A phenylalanine on an accessible β-strand marks this site on a GTP-binding protein from Prevotella. The starting design, a 63-residue minibinder, paired its second strand with that strand and laid its first helix against the aromatic ring.

Target sequence: MKVIALKGEKDSGKSTTLKKVYERLKADGGEQEPDCIKKLGGDPEDIRDVINFAGKKIGIVTQGDYYKEEEENSVKKHLEWFKDYKCDIVICAWRGMTPTSKHWNIEREIGEILKNYTNPIYLFLQNKSEAEISDNELTKKANKKKDEEIVEFLKKLILHA

Starting binder: MKLSEKALEEIERLFKLNKDSGKSKELVEKIKKRFPELKSVKFIPPKSPDSSNRFLVIQPKEQ

Predicted structure:
Amino acid sequence: MKVIALKGEKDSGKSTTLKKVYERLKADGGEQEPDCIKKLGGDPEDIRDVINFAGKKIGIVTQGDYYKEEEENSVKKHLEWFKDYKCDIVICAWRGMTPTSKHWNIEREIGEILKNYTNPIYLFLQNKSEAEISDNELTKKANKKKDEEIVEFLKKLILHA
Amino acid sequence: MKLSEKALEEIERLFKLNKDSGKSKELVEKIKKRFPELKSVKFIPPKSPDSSNRFLVIQPKEQ
């Protein structure tokens, strides 16, 4: 199973980007696998699902949150579920944290988990300016302008994986 | 050859410090030189001056 991990800070547009990849795969002829979708909460809501696209099972999880590895909604448990489902490619989110936060260990735990998968592809996402990160409304506008470029890149990466 | 956690942290740090997309080639070459375990390193700039998002894509060599 090939894993593609998108890492970024809070409000960097990880979840929005992955949701747009999910919708673009469907728009381009991808079909949802039956009975796979799981709603993960949030606003807009995060999901875990499987799309059949270009003859491949593409697992997508839009949340890379602060769950411990043993918890049901952890990145570890999602990746295990996709592997058991026989996904060919999985795209997951990996939330960055400050080094002094209590959640720092969870960020490192996800990093170690990803190494259990053969040659993961890592994508680091950053907003153009740190000032944009501190202004939630400005950050949302900027993320909307850029999601199409990122979606097309991730779609091509899936097709050529 | 797997990427270590320290290597991933250093690559992300180098990416975050490079605020100037015009120097992306220098960043990519620096990362390739320092981390020979990488198969590919690609910088995806913002499409327009109004764009806020940029990406660094790294792929380790196969085992």
């Amino acid at each position: 199973m090939k894993v593609i991990a998108l890492k970024g800070e809070k409000d960097s547009g990880k979840s929005t980007t992955l949701k747009k990849v999910y919708e673009r795969l469907k728009a381009d002829g991808g079909e949802q696998e039956p009975d796979c979708i799981k709603k993960l909460g949030g606003d807009p809501e995060d999901i875990r699902d499987v799309i059949n696209f270009a003859g491949k099972k593409i697992g997508i999880v839009t949340q890379g949150d602060y769950y411990k590895e043993e918890e049901e909604n952890s990145v570890k448990k999602h990746l295990e579920w996709f592997k058991d489902y026989k996904c060919d490619i999985v795209i997951c989110a990996w939330r960055g944290m400050t080094p002094t936060s209590k959640h720092w260990n969870i960020e490192r735990e996800i990093g170690e988990i990803l190494k259990n998968y053969t040659n993961p592809i890592y994508l680091f996402l950053q907003n153009k300016s740190e000032a944009e990160i501190s202004d939630n409304e400005l950050t949302k506008k900027a993320n909307k302008k850029k999601d199409e470029e990122i979606v097309e890149f991730l779609k091509k990466l899936i097709l050529h994986a | 050859m797997k990427l270590s956690e320290k290597a991933l942290e250093e690559i992300e740090r180098l990416f975050k410090l490079n605020k100037d997309s015009g120097k992306s080639k220098e960043l990519v070459e620096k990362i390739k030189k320092r981390f020979p375990e990488l198969k590919s390193v690609k910088f995806i700039p913002p499409k327009s001056p109004d764009s806020s998002n940029r990406f660094l894509v790294i792929q380790p060599k196969e085992q």

Every structure and change in binding described here was computed rather than measured. Each step made swaps in the parent sequence, the best binder so far.

## Step 1: E9K, F15V, K19E, F55L

Helical F15 rested on target F124, L125 and Q126, and strand residue F55 on target L125 and I150. K19 grazed target E130, while E9 had no steady partner.

These swaps appeared to impair predicted binding and were dropped. The variant could not be placed reliably, but shrinking both phenylalanines may have cost hydrophobic packing.

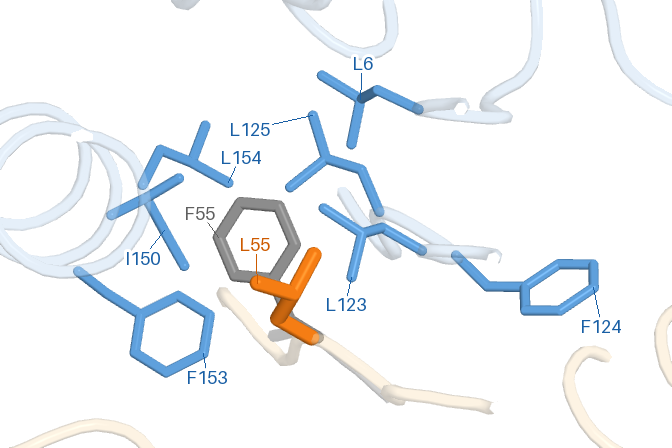
F55L near target L125 and I150, with the old side chain gray, the new one orange and target residues blue. Throughout, dashed lines are the polar contacts of just the one model drawn; only those that persist from model to model count as bonds in the text.

## Step 2: L8G, P46K

L8, in the first helix, leaned on target Y122, and loop residue P46 brushed target E149.

The prediction for this pair was unfavorable, so the parent sequence stayed. No dependable structure emerged, though glycine offers no side chain for packing and tends to loosen helices.

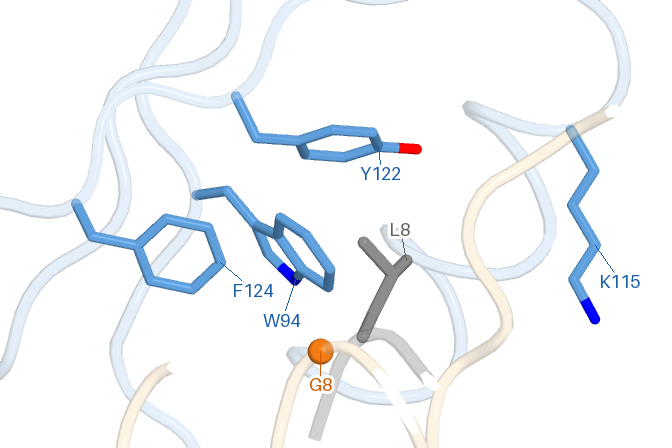
L8G near target W94, Y122 and F124.

## Step 3: E12V, V57P

Helical E12 formed a salt bridge with target K7 and touched F124, while strand residue V57 met target L123 and F153.

Given these swaps, greatly diminished binding was expected, and both were discarded. The new contacts were uncertain. Valine cannot form a salt bridge, and proline may have distorted the pairing strand.

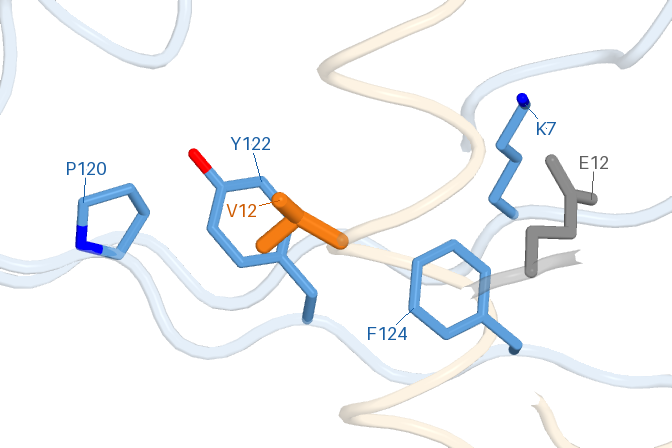
E12V, laid onto the earlier design's pose, near target K7 and F124.

## Step 4: I44F, N53T

I44, on the first strand, touched target F153. Loop residue N53 hydrogen-bonded to target N143 and lay against K146.

When these swaps were applied, predicted binding stayed about flat, and neither was kept. F44 still met target F153, and T53 bonded to target N127 instead, apparently an even trade.

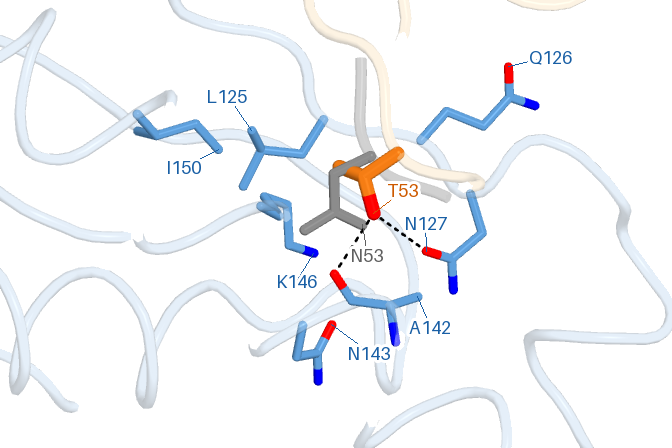
N53T near target N127, N143 and K146.

## Step 5: S51R, L56Y, V57I, Q59D

Along the second strand, L56 paired with target F124, V57 contacted target L123 and F153, and Q59 met target I121. Loop residue S51 skimmed target E149.

The variant probably bound worse, by the prediction, and was set aside. Its placement was unclear, but larger side chains may have crowded the paired strands.

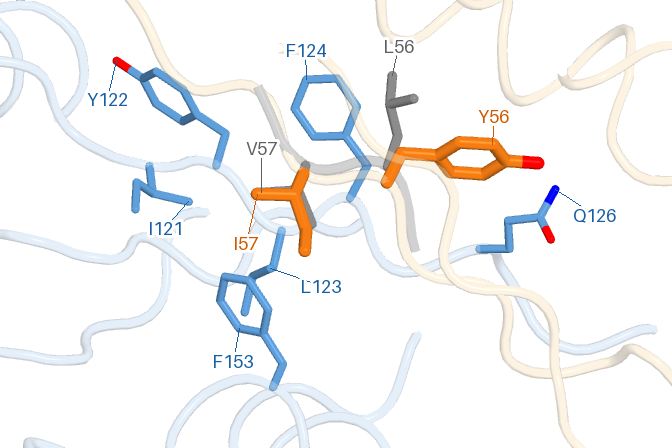
L56Y and V57I near target L123, F124 and F153.

## Step 6: F55Y, E62K

F55 sat against target L125 and I150, and E62, in the tail, against target N119.

With these swaps, the modelled complex remained about as strong, and the parent sequence stood. Y55 additionally reached target L6, and K62 kept its predecessor's contact. Packing lost at binder E5 and N53 perhaps offset any gain.

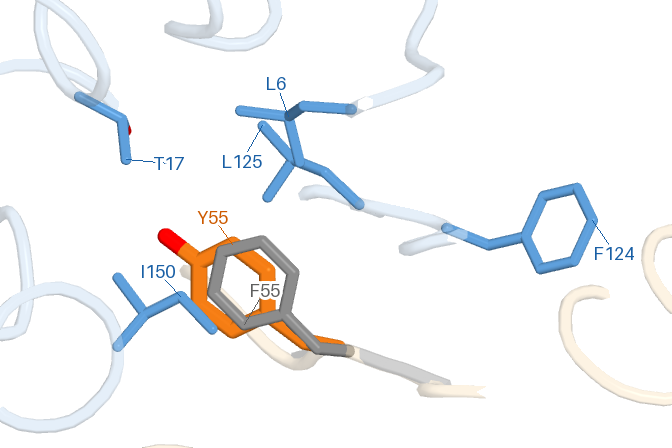
F55Y near target L6, L125 and I150.

## Step 7: P49A, E62Q

Loop residue P49 had no regular partner, while E62 touched target N119.

The pair appeared to have little effect on predicted binding and was not retained. A49 stayed free, Q62 only grazed target N119, and binder D50 lost its salt bridge to target K145, among other losses. These peripheral contacts may have mattered little.

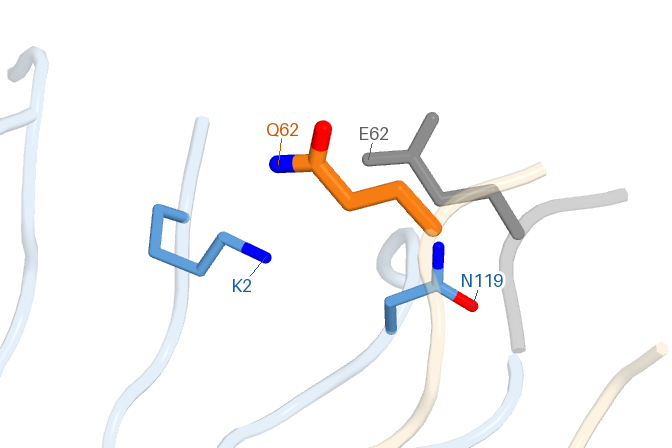
E62Q near target K2 and N119.

## Step 8: L8W, S51Q, I58T, P60T

L8 and strand residue I58 shared target Y122, with I58 also covering target F124. P60 met target N119 and P120, and S51 brushed target E149.

The computed result was strongly unfavorable, and the swaps were dropped. No reliable pose was found. Tryptophan may have been too bulky, or threonine too polar, for this aromatic surface.

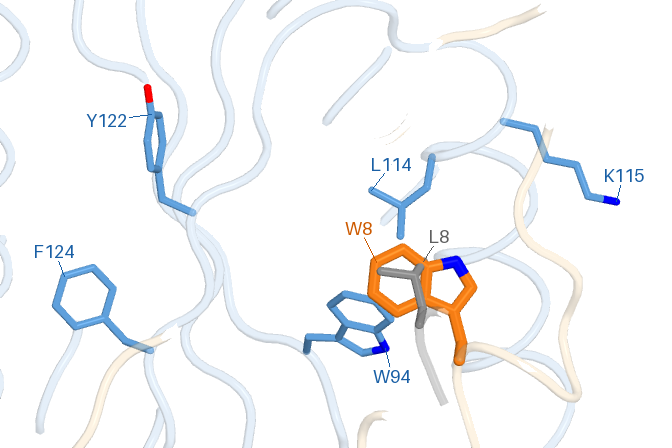
L8W near target W94, K115 and Y122.

## Step 9: E9K, S52F, Q59F, P60K

Binder E9 lacked a steady contact, and loop residue S52 skimmed target Q126, E132 and A142. Q59 and P60 covered target N119 through I121.

Diminished binding was expected from these swaps, so none was kept. The geometry was unresolved, though losing proline's rigidity could have loosened the strand's end.

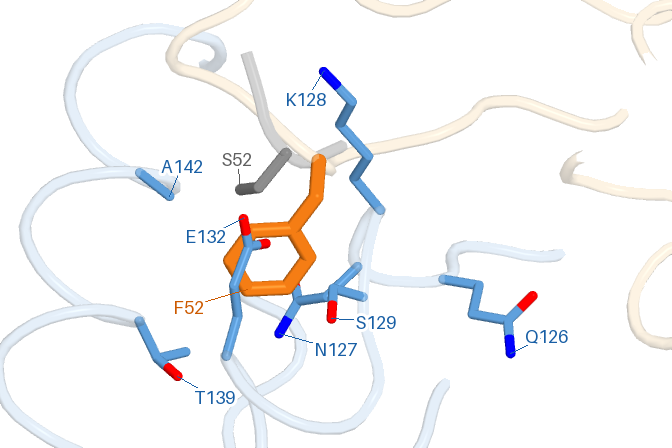
S52F, laid onto the earlier design's pose, near target Q126, E132 and A142.

## Step 10: L3I, E9Q, F15I, K61R

Near the binder's N-terminus, L3 touched target Y122, while F15 covered target F124 through Q126. Binder E9 was unengaged, and K61 grazed target N119.

Once these swaps were applied, predicted binding went down, and they were discarded. Contacts could not be assigned, but branched isoleucine may have replaced the flat ring poorly.

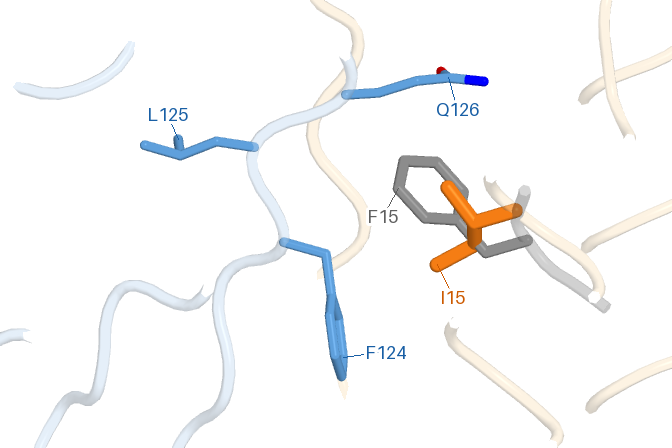
F15I near target F124, L125 and Q126.

## Step 11: E5V, Q59E

Helical E5 formed a salt bridge with target R108 but sat near the like charge of target E112. Q59 rested on target I121.

This variant probably bound better, by the prediction, and became the parent sequence. V5 nestled against target R108, G111 and E112, while E59 kept target I121 and gained a salt bridge to target K2. Relieved repulsion, the new charge pair or both could explain the gain.

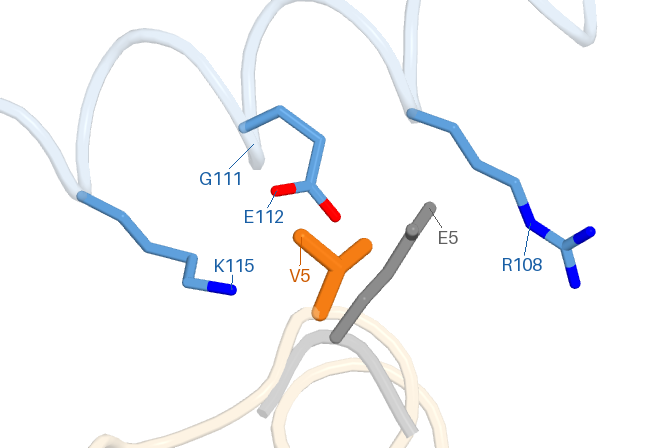
E5V near target R108, G111 and E112.

## Step 12: S48D, F55T

Loop residue S48 had no steady partner, and F55 now contacted target L125, E149 and I150.

After these swaps, the modelled complex held about as before, so neither was adopted. D48 formed a salt bridge with target K145, while T55 touched target L123 and hydrogen-bonded to K146. Polar contacts may have compensated for the lost ring.

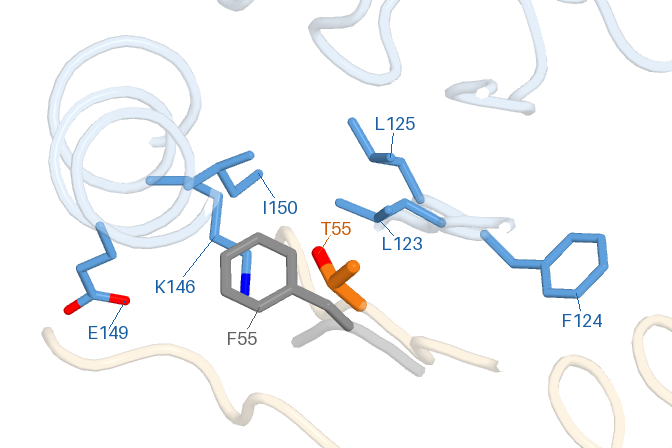
F55T near target L123, L125 and K146.

## Step 13: K42Q, F55T

K42, on the first strand, made no lasting contact, while F55 lay against target L125, E149 and I150.

The swaps appeared to leave predicted binding much the same, and the parent sequence stayed. Q42 brushed target F153, and T55 met only target L123, suggesting that the ring was dispensable.

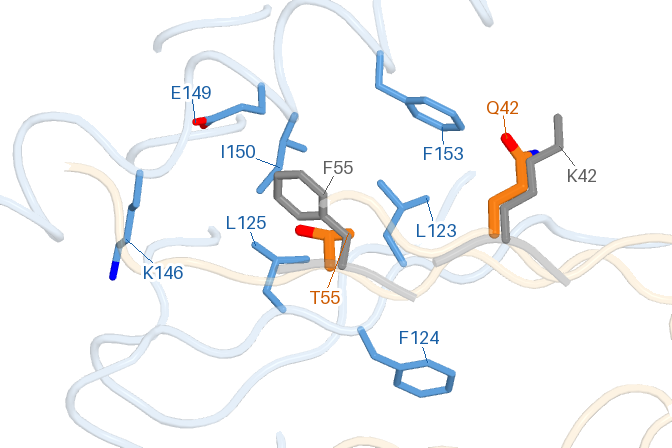
F55T and K42Q near target L123, I150 and F153.

## Step 14: K47L, R54A, I58E, P60A

R54 and I58 made backbone hydrogen bonds with target Q126 and Y122, respectively. P60 touched target N119, P120 and Y122, and loop residue K47 held target E149.

The prediction was strongly unfavorable, and the set was rejected. L47 preserved its predecessor's contacts, but A54 and E58 lost their backbone pairing, E58 turned to target K2, N119 and I121, and A60 scarcely reached the target. A charge placed against aromatic rings may have pushed the strand out of register.

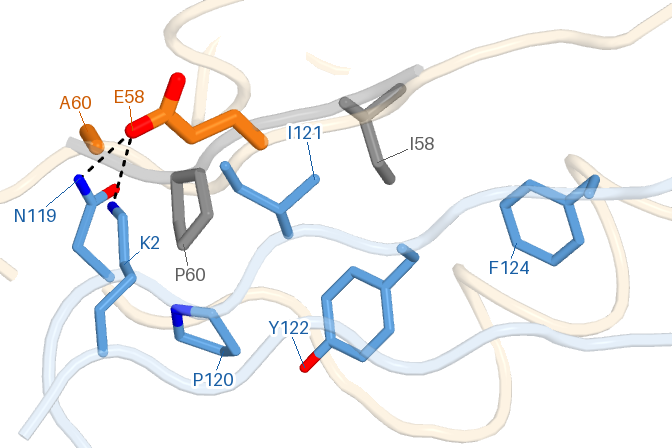
I58E and P60A near target K2, N119 and Y122.

## Step 15: S52L, F55T

S52 rested against target K128, and F55 against target L125, E149 and I150.

Given this pair, essentially unaltered binding was expected, and it was not carried forward. L52 added target E132, and T55 met target L123 and bonded to K146, perhaps balancing the lost aromatic packing.

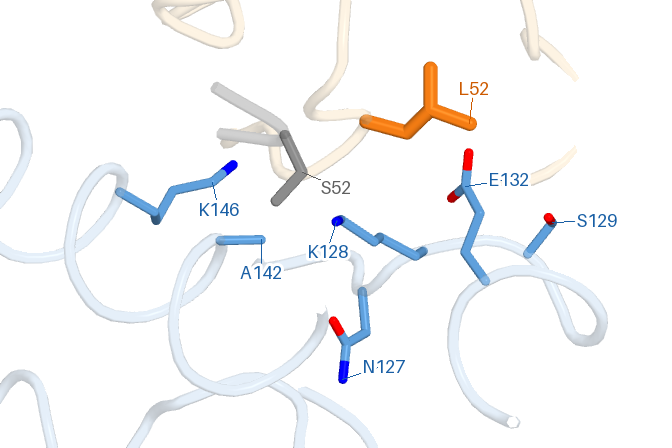
S52L near target K128 and E132.

## Step 16: K16I, S48D, S52L, F55T

Helical K16 formed a salt bridge with target E9 and touched target Q126. S48 was free, S52 met target K128, and F55 covered target L125, E149 and I150.

When all four were applied, predicted binding went up, making this the parent sequence. I16 and L52 made only glancing contacts, D48 had no steady partner, T55 touched target L123, and binder K19 gained target Q126. These contacts do not readily explain the gain. Only K16I was previously untried, but the combination may have mattered.

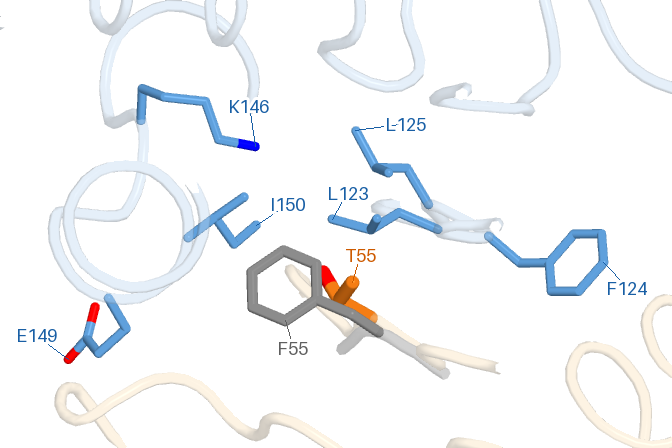
F55T near target L123, L125 and I150.

## Step 17: F15L, K42D, E59N, E62R

F15 lay on target F124 and Q126, K42 now on target F153, and E62 on target N119. E59 paired with target K2.

Owing to these swaps, the modelled complex weakened greatly, and they were dropped. L15 and R62 kept the old partners, but D42 disengaged and N59 lost the salt bridge. Those losses plausibly contributed, as might the smaller side chain at position 15.

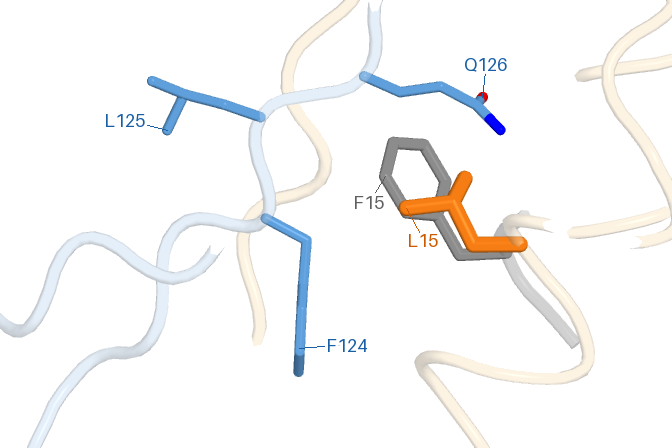
F15L near target F124, L125 and Q126.

## Step 18: N18Q, K33N

Neither N18, in the first helix, nor K33, in the second, steadily touched the target.

The pair appeared to impair predicted binding and was not kept. Both new residues also stayed off the interface, leaving no direct explanation, although asparagine may have destabilized its helix.

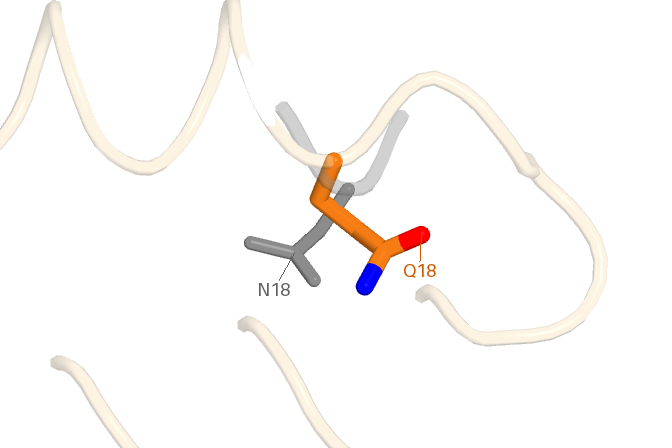
N18Q, with no target residue close enough to be drawn.

## Step 19: I16A, I44Y, I58F, E62I

I58 fitted against target Y122 and F124, I44 against target F153, and E62 against target N119. I16 skimmed target Q126.

The computed outcome was strongly unfavorable, leaving the parent sequence in place. The variant had no trustworthy pose, but phenylalanine may have overfilled the space at position 58.

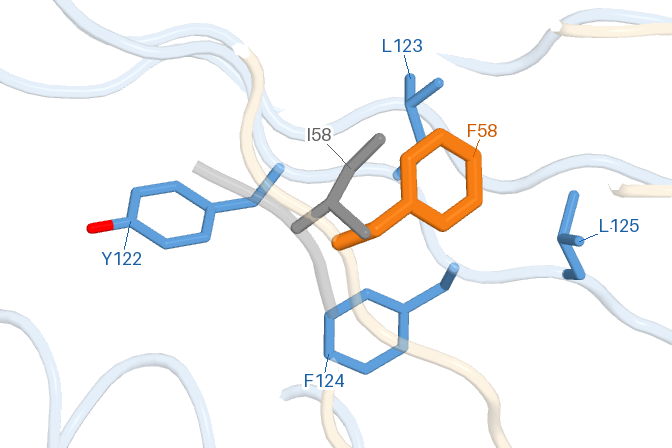
I58F near target Y122 and F124.

## The resulting binder

The best design came from step 16 and carried E5V, K16I, S48D, S52L, F55T and Q59E. It was predicted to bind far better than the start, with a confidently modelled interface.

Final binder: MKLSVKALEEIERLFILNKDSGKSKELVEKIKKRFPELKSVKFIPPKDPDSLNRTLVIEPKEQ

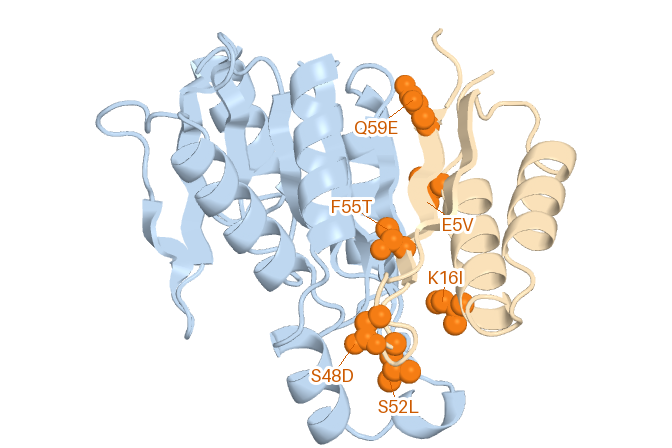
The final complex, with the target pale blue, the binder pale orange and side chains that differ from the start as orange spheres.

The predictions favored a binder strand whose positions 54, 56 and 58 paired with the backbone of target Q126, F124 and Y122. Around it, they favored aliphatic L8, L56, V57 and I58, aromatic F15 and rigid P60, with a hydrophobic residue at 44 facing target F153. At the edges, they favored acidic E12 and E59 opposite target K7 and K2, and a small nonpolar residue at 5 beside target E112. Position 55 accepted phenylalanine, tyrosine or threonine.

Because swaps always came in groups, these individual preferences remain inferences. The predictions argued most strongly against sets that put proline at 57, placed a polar, charged or bulkier residue at 58, or removed the acids facing the target's lysines.